Side-chain replacements in a minibinder for a Mycobacterium grossiae NIPSNAP protein

The target was the NIPSNAP domain-containing protein from Mycobacterium grossiae.

Target sequence: MLELRIYTLVSTPAMSTYTNEFWPRHAESLLAFGIVVRGVWADVGTDARRVLAIVEYPPDEDPGEVADRYRRSPAFASDHAHFDASLIASTETRRVDSVLDRPAQRAGRYSR

Starting binder sequence: LEELYKLAKENFGYTPEELEEMLEEWFDAMAEAGGIEEPTEEQEEAILEKVYKLAYIMLKNPNFF

Structure prediction before any mutation:
Amino acid sequence: MLELRIYTLVSTPAMSTYTNEFWPRHAESLLAFGIVVRGVWADVGTDARRVLAIVEYPPDEDPGEVADRYRRSPAFASDHAHFDASLIASTETRRVDSVLDRPAQRAGRYSR
Amino acid sequence: LEELYKLAKENFGYTPEELEEMLEEWFDAMAEAGGIEEPTEEQEEAILEKVYKLAYIMLKNPNFF
């Protein structure tokens, strides 16, 4: 099950810290729970404050139960130990389906 | 603190015992993340402030992680 997550940060510096410092560790922790981060995108331009992520939940588990297991875990606390979560002004989520999911034909998958 | 128990029950269905267990594990994880093995009283207060702040944010928004 794929989920689109839309984060609005309180400022552009907060968005930059969130993408550069938080998400690499966060993605690694999520993978340990079977949640695959398919991609993370940052808004561009003056006053940019949004980050988009697509995550994939494990097919044999309820997404809510998996997310709850992560939130209760030491990994969740460790991931948030160095990033002030109050800098996230809002979180919006939507269930999505894959319509077109093209493998990279010229570049490595990290550039997605 | 009393607000955290209310939010945990209302928004997540956590018992007080479940919430307390989670917060204890978070405390240990945050201390470890900061490289602190035996926190001073000041360090304990700082870690607890982070723990309670994170809990408040999470328990108010079930979509947060």

All structures and outcomes were computed, not measured, with each effect inferred by comparing predicted interfaces.

Trial 1. Aspartate in place of Met22 and tyrosine in place of Trp26, both in the binder's second helix, gave a predicted loss against the starting design, the initial template. Tyr26 preserved tryptophan's hydrogen bond to the target's Arg71 backbone and its packing against target Phe76 and Ala77. Asp22 formed a salt bridge with target Arg72, but binder Glu18 lost its own, suggesting that the new acid merely displaced an existing partner.

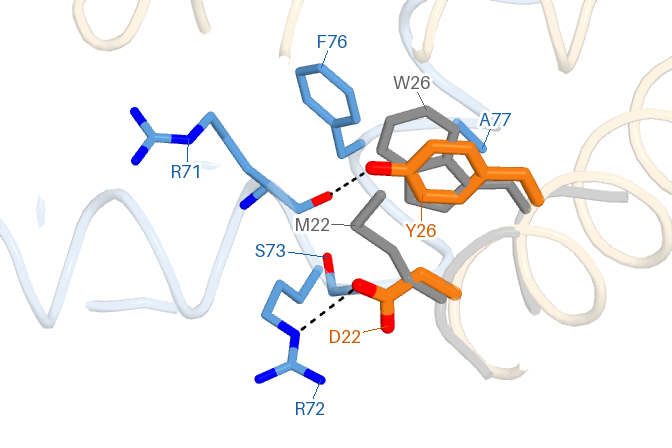
Tyrosine in place of Trp26 and aspartate in place of Met22 near target Arg71, Arg72 and Phe76, with old side chains gray, new ones orange and target residues blue. Here and below, any dashes link polar atoms that lie close in one sampled model; the description keeps to bonds found in a majority of the models.

Trial 2. With leucine in place of Phe64 and methionine in place of Phe65, at the binder's C-terminal tail, the design was predicted to bind more tightly and became the template. Leu64 only grazed the target, where phenylalanine had lain against Phe76, His80, Ala85 and Ile88. Met65 retained target Arg5, Leu30, Ala67 and Tyr70 but left His26 and Arg71. Binder Asn63 gained contact with target Thr91. The reduced packing did not explain the gain, although slimmer side chains may have fitted with less strain.

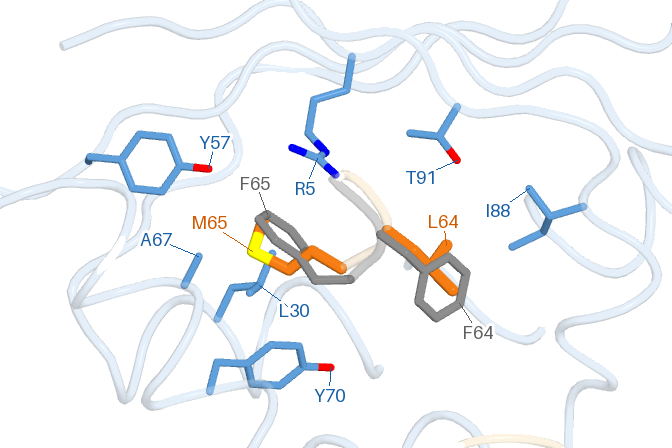
Leucine in place of Phe64 and methionine in place of Phe65, near target Arg5, Leu30, Tyr70 and Ile88.

Trial 3. Tryptophan in place of Asn63 and valine in place of Met65 weakened predicted binding. Asn63 had packed against target strand residues Thr91 and Thr93 and hydrogen-bonded through its backbone to Arg5, whereas Trp63 made only glancing contact. Val65 gained a backbone hydrogen bond to target His26 but lost Leu30 and Ala67, plausibly because it was too short to reach them.

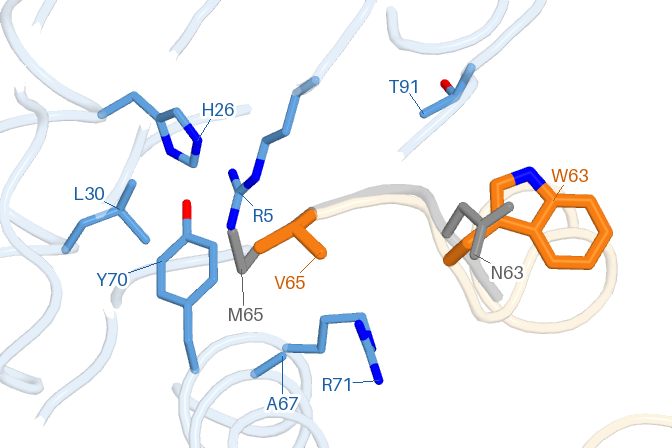
Tryptophan in place of Asn63 and valine in place of Met65, near target Arg5, His26, Leu30 and Thr91.

Trial 4. A large predicted loss followed isoleucine in place of Leu54 and leucine in place of Ile57, in the binder's third helix. Position 54 still met target Phe76 and His80, and position 57 still met Ala85 and Ser86. The contacts thus left the loss unexplained, though these isomers branch differently and may have fitted the same surface less closely.

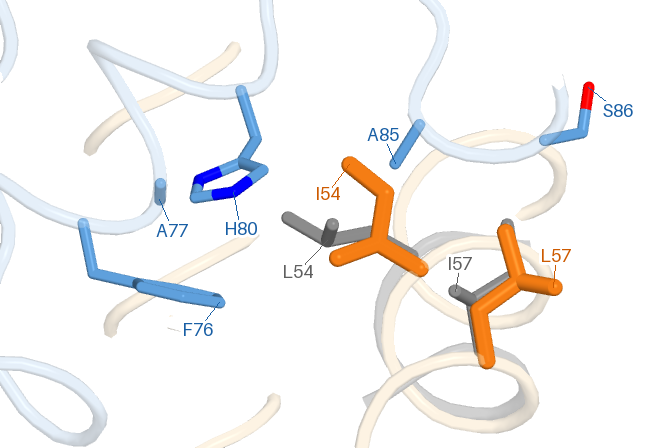
Isoleucine in place of Leu54 and leucine in place of Ile57, near target Phe76, His80, Ala85 and Ser86.

Trial 5. Methionine in place of Phe12, in the first helix, and glycine in place of Glu25, in the second, produced a predicted gain and were carried forward. Phe12 had rested on target Arg71, which Met12 only brushed, and position 25 remained marginal. Binder Pro62 recovered a backbone hydrogen bond to Arg71 that had disappeared in trial 2. Removing the ring may have let the tail settle, but neither replacement was tested alone.

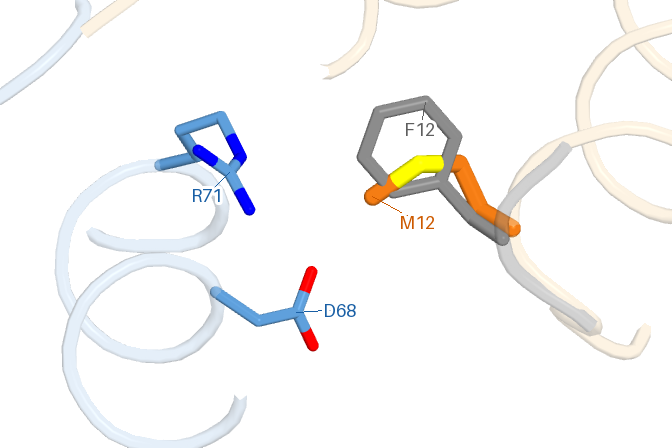
Methionine in place of Phe12, near target Asp68 and Arg71.

Trial 6. Given phenylalanine in place of Met30, in the second helix, and phenylalanine in place of Leu64, the binder was predicted to bind more weakly. Phe30 met target Ala77 and Ala81, as methionine had. In this template Leu64 lay against target Phe76 and made a backbone hydrogen bond to Arg71. Phe64 kept both and added His80, Ala85 and Ile88, so broader hydrophobic contact did not ensure a better outcome.

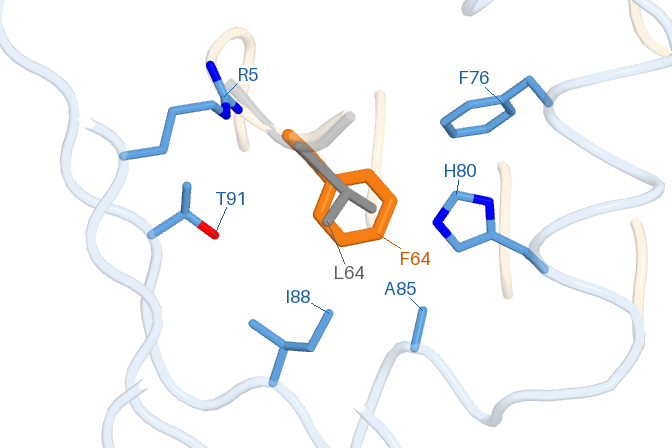
Phenylalanine in place of Leu64, near target Phe76, His80, Ala85 and Ile88.

Trial 7. Glycine in place of Ala29 and aspartate in place of Gly34, both in the second helix, tightened predicted binding, and this design became the template. Gly29 exchanged alanine's packing on target Pro74 for a backbone hydrogen bond to Ser78, perhaps because losing the methyl group allowed a closer approach. Asp34 hydrogen-bonded to target loop residue His82, where glycine had made no lasting contact. Binder Leu54 also reached target Ala77, and binder Lys50 bonded to the Ala81 backbone.

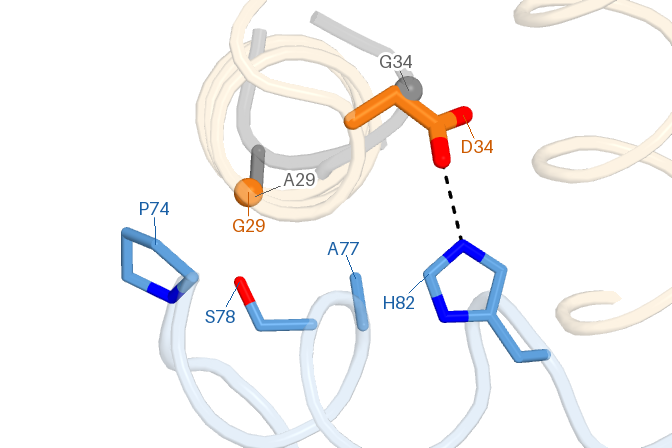
Glycine in place of Ala29 and aspartate in place of Gly34, near target Pro74, Ser78 and His82.

Trial 8. The design with arginine in place of Leu54 and tyrosine in place of Leu64 was predicted to bind much more weakly. Arg54 hydrogen-bonded to the backbone of target His80 and Phe83 but abandoned Phe76 and Ala77, a nonpolar patch probably ill suited to a charge. Tyr64 packed more broadly than leucine but lost the backbone bond to target Arg71. The salt bridge from binder Lys53 to target Asp84 also disappeared.

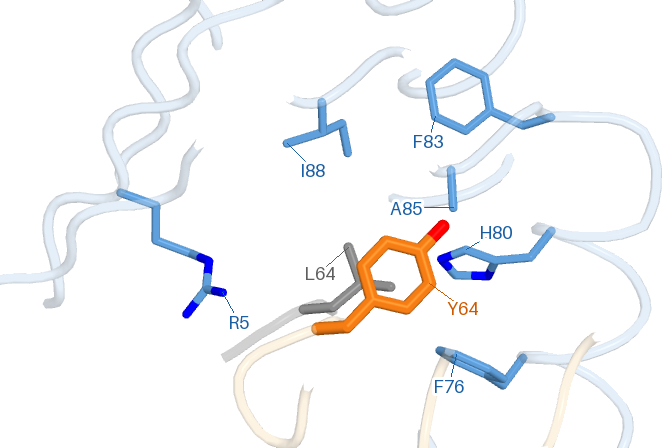
Tyrosine in place of Leu64, near target Phe76, His80 and Ala85.

Trial 9. Serine in place of Gly29 and alanine in place of Ile57 caused a large predicted loss. Ser29 rested on target Pro74 without the bond to Ser78, and binder Leu54 lost target Ala77, consistent with a side chain holding the helices apart. The smaller Ala57 kept target Ala85 but no longer reached Ser86.

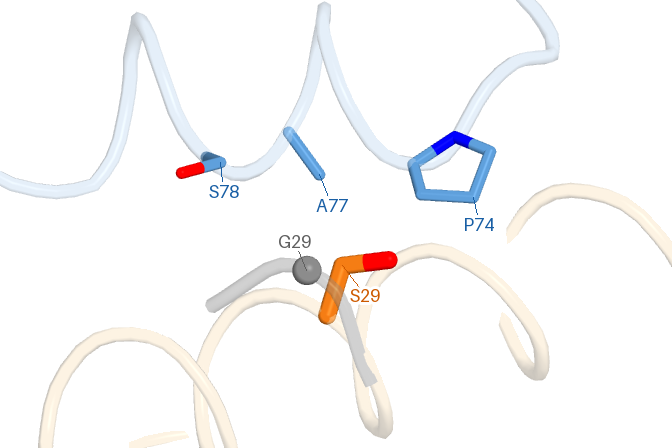
Serine in place of Gly29, near target Pro74, Ala77 and Ser78.

Trial 10. Predicted binding fell with arginine in place of Tyr14, in the loop after the first helix, and methionine in place of Ile57. Tyrosine had hydrogen-bonded to target Asp68 and packed against both it and Arg72. Arg14 formed a salt bridge with Asp68 but brought a positive charge close to Arg72, which may have offset the benefit. Met57 kept isoleucine's partners.

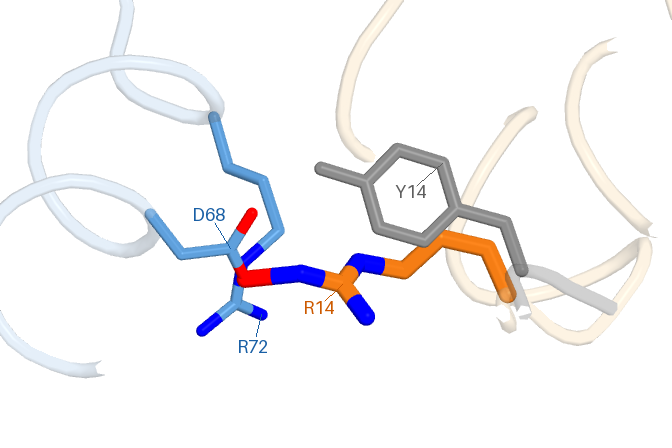
Arginine in place of Tyr14, near target Asp68 and Arg72.

Trial 11. Tyrosine in place of Met22 and tryptophan in place of Met30 led to far weaker predicted binding. Tyr22 remained against target Arg72, and Trp30 added His80 to methionine's contacts with Ala77 and Ala81. However, binder Tyr14 lost target Asp68, and binder Asp34 lost target His82. The bulky rings may have displaced these neighboring polar interactions.

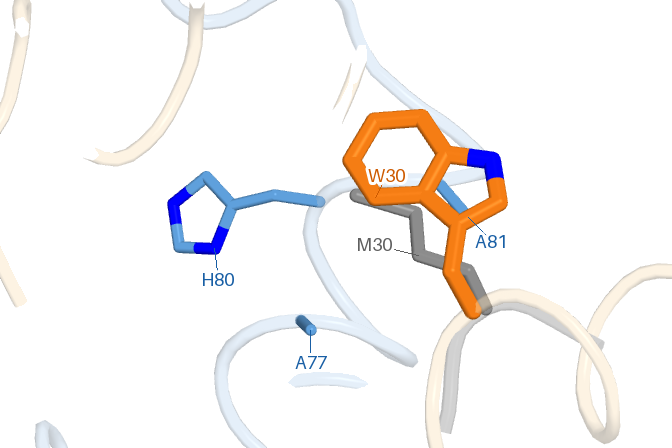
Tryptophan in place of Met30, near target Ala77, His80 and Ala81.

Trial 12. The result of alanine in place of Gly29 and glutamine in place of Met65 was a predicted loss. Like serine, Ala29 contacted target Pro74 and lacked the Ser78 bond. Gln65 hydrogen-bonded to target Arg5, Tyr57 and His26 but gave up Leu30, Ala67 and Tyr70. New polar bonds may have been poor compensation for that hydrophobic packing.

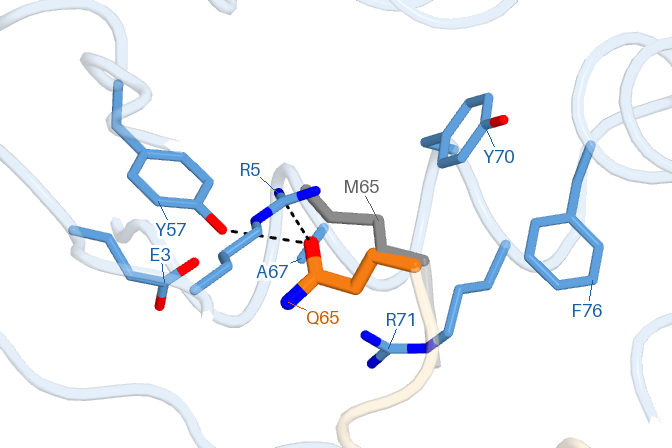
Glutamine in place of Met65, near target Arg5, Tyr57, Ala67 and Tyr70.

Trial 13. With isoleucine in place of Trp26 and tyrosine in place of Pro62, in the tail, the binder was predicted to bind far more weakly. The complex could not be modelled reliably, so the new contacts were unknown. Trp26 had hydrogen-bonded to the backbone of target Arg71 and Ser73 while covering Phe76 and Ala77, and isoleucine has neither a ring nor a side-chain donor. The rigid Pro62, whose backbone had bonded to Arg71, may also have helped position the tail.

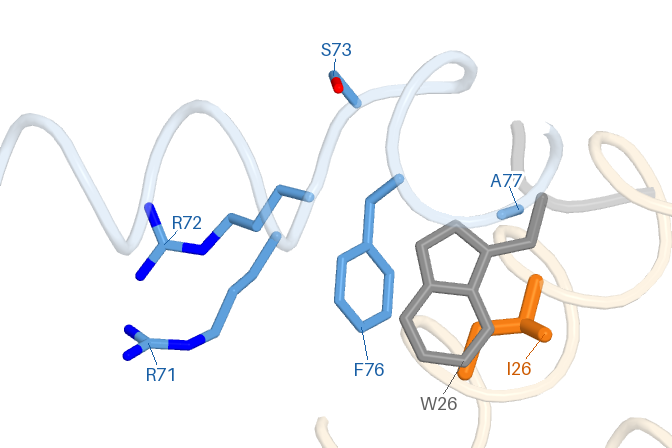
Isoleucine in place of Trp26, near target Arg71, Ser73, Phe76 and Ala77.

Trial 14. Aspartate in place of Gly29 and asparagine in place of Leu64 sharply weakened predicted binding. Asp29 lost the Ser78 bond and set a charge against the target's nonpolar Pro74 and Ala77. Asn64 hydrogen-bonded to target Thr91 but left Phe76 and Arg71. Binder Tyr14 and Met22 also lost their packing on target Arg72, suggesting a wider shift.

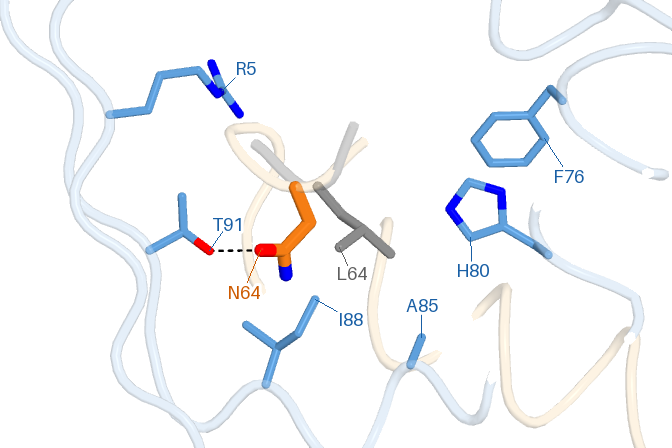
Asparagine in place of Leu64, near target Phe76 and Thr91.

Trial 15. A large predicted loss came with glycine in place of Ala33, in the second helix, and leucine in place of Met65. Gly33 made a backbone hydrogen bond to target His82, which alanine had only skimmed, and Leu65 kept all of methionine's partners. The contacts offered no explanation. Glycine may have destabilized the helix, or branched leucine may have fitted poorly.

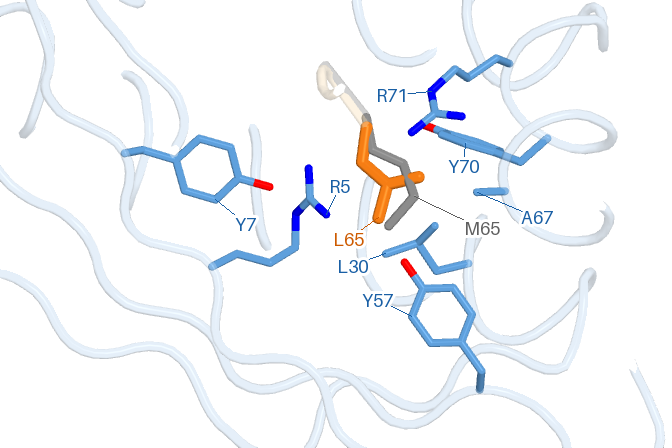
Leucine in place of Met65, near target Arg5, Leu30, Ala67 and Tyr70.

Trial 16. The binder carrying arginine in place of Met30 and phenylalanine in place of Leu64 was predicted to bind more weakly. Arg30 kept target Ala81 but lost Ala77, and the bonds from binder Asp34 and Lys50 to the target's His82 and Ala81 vanished. Phe64 again broadened its packing, this time without the Arg71 bond. The shared outcome with trial 6 cast suspicion on Phe64, but both trials also removed Met30.

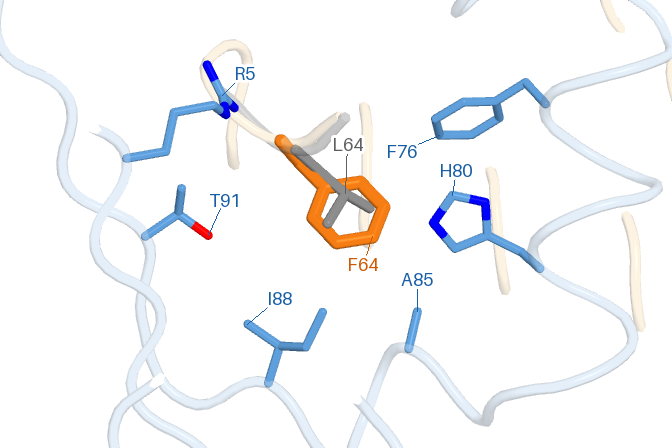
Phenylalanine in place of Leu64, near target Phe76, His80, Ala85 and Ile88.

Trial 17. Aspartate in place of Met12 and asparagine in place of Gly29 gave much weaker predicted binding. Asp12 made no persistent contact and may have been repelled by target Asp68, which methionine had brushed. Binder Tyr14 lost its hold on target Asp68 and Arg72. Asn29 lay against target Pro74 and Ala77 and, like every side chain tried there, lacked the backbone bond to Ser78.

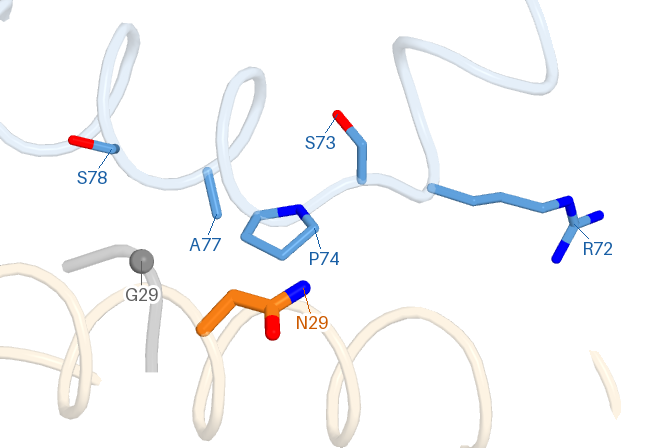
Asparagine in place of Gly29, near target Pro74, Ala77 and Ser78.

The best design was that of trial 7, carrying Met12, Gly25, Gly29, Asp34, Leu64 and Met65. Its interface was modelled with confidence, and it was predicted to bind much more tightly than the starting design.

Final binder sequence: LEELYKLAKENMGYTPEELEEMLEGWFDGMAEADGIEEPTEEQEEAILEKVYKLAYIMLKNPNLM

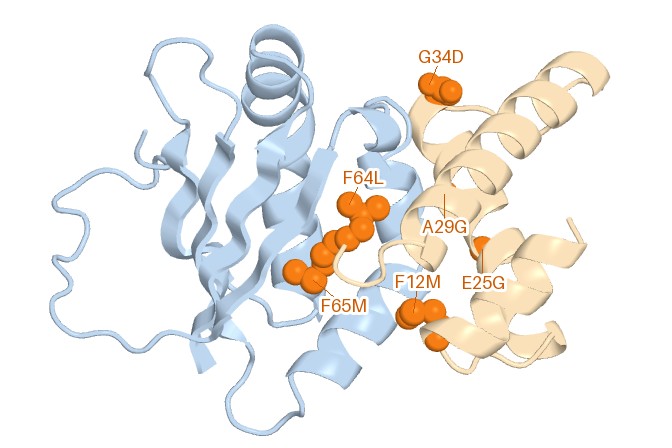
The final complex, with the target pale blue, the binder pale orange and side chains that differ from the start as orange spheres.

Because replacements came in pairs, preferences at single positions remained inferences. The predictions favored a hydrophobic center over target Phe76, Ala77 and His80, built from binder Leu54, Met58 and Trp26, an aromatic residue that also donated a hydrogen bond. Beside it, they favored flexible Met30 on target Ala77 and Ala81, Ile57 on target Ala85 and Ser86, and glycine at binder position 29, next to target Ser78. In the tail, Pro62 and Asn63 supplied backbone bonds, while nonaromatic, hydrophobic Leu64 and Met65 met target Phe76 and the Leu30, Ala67 and Tyr70 patch, respectively. Around the edge, binder Tyr14 paired with target Asp68, Glu18 and Met22 with Arg72, Asp34 with His82, Lys50 with the Ala81 backbone, and Lys53 with Asp84.

The predictions disfavored designs with a side chain at binder position 29, rings or arginine at 30, aromatic or polar residues at 64, or a positive charge near target Arg72. Even conservative exchanges at 54 and 57 fared poorly together. Overall, they favored modestly sized hydrophobic side chains that preserved the surrounding hydrogen bonds over added bulk or polar bonds gained at the expense of packing.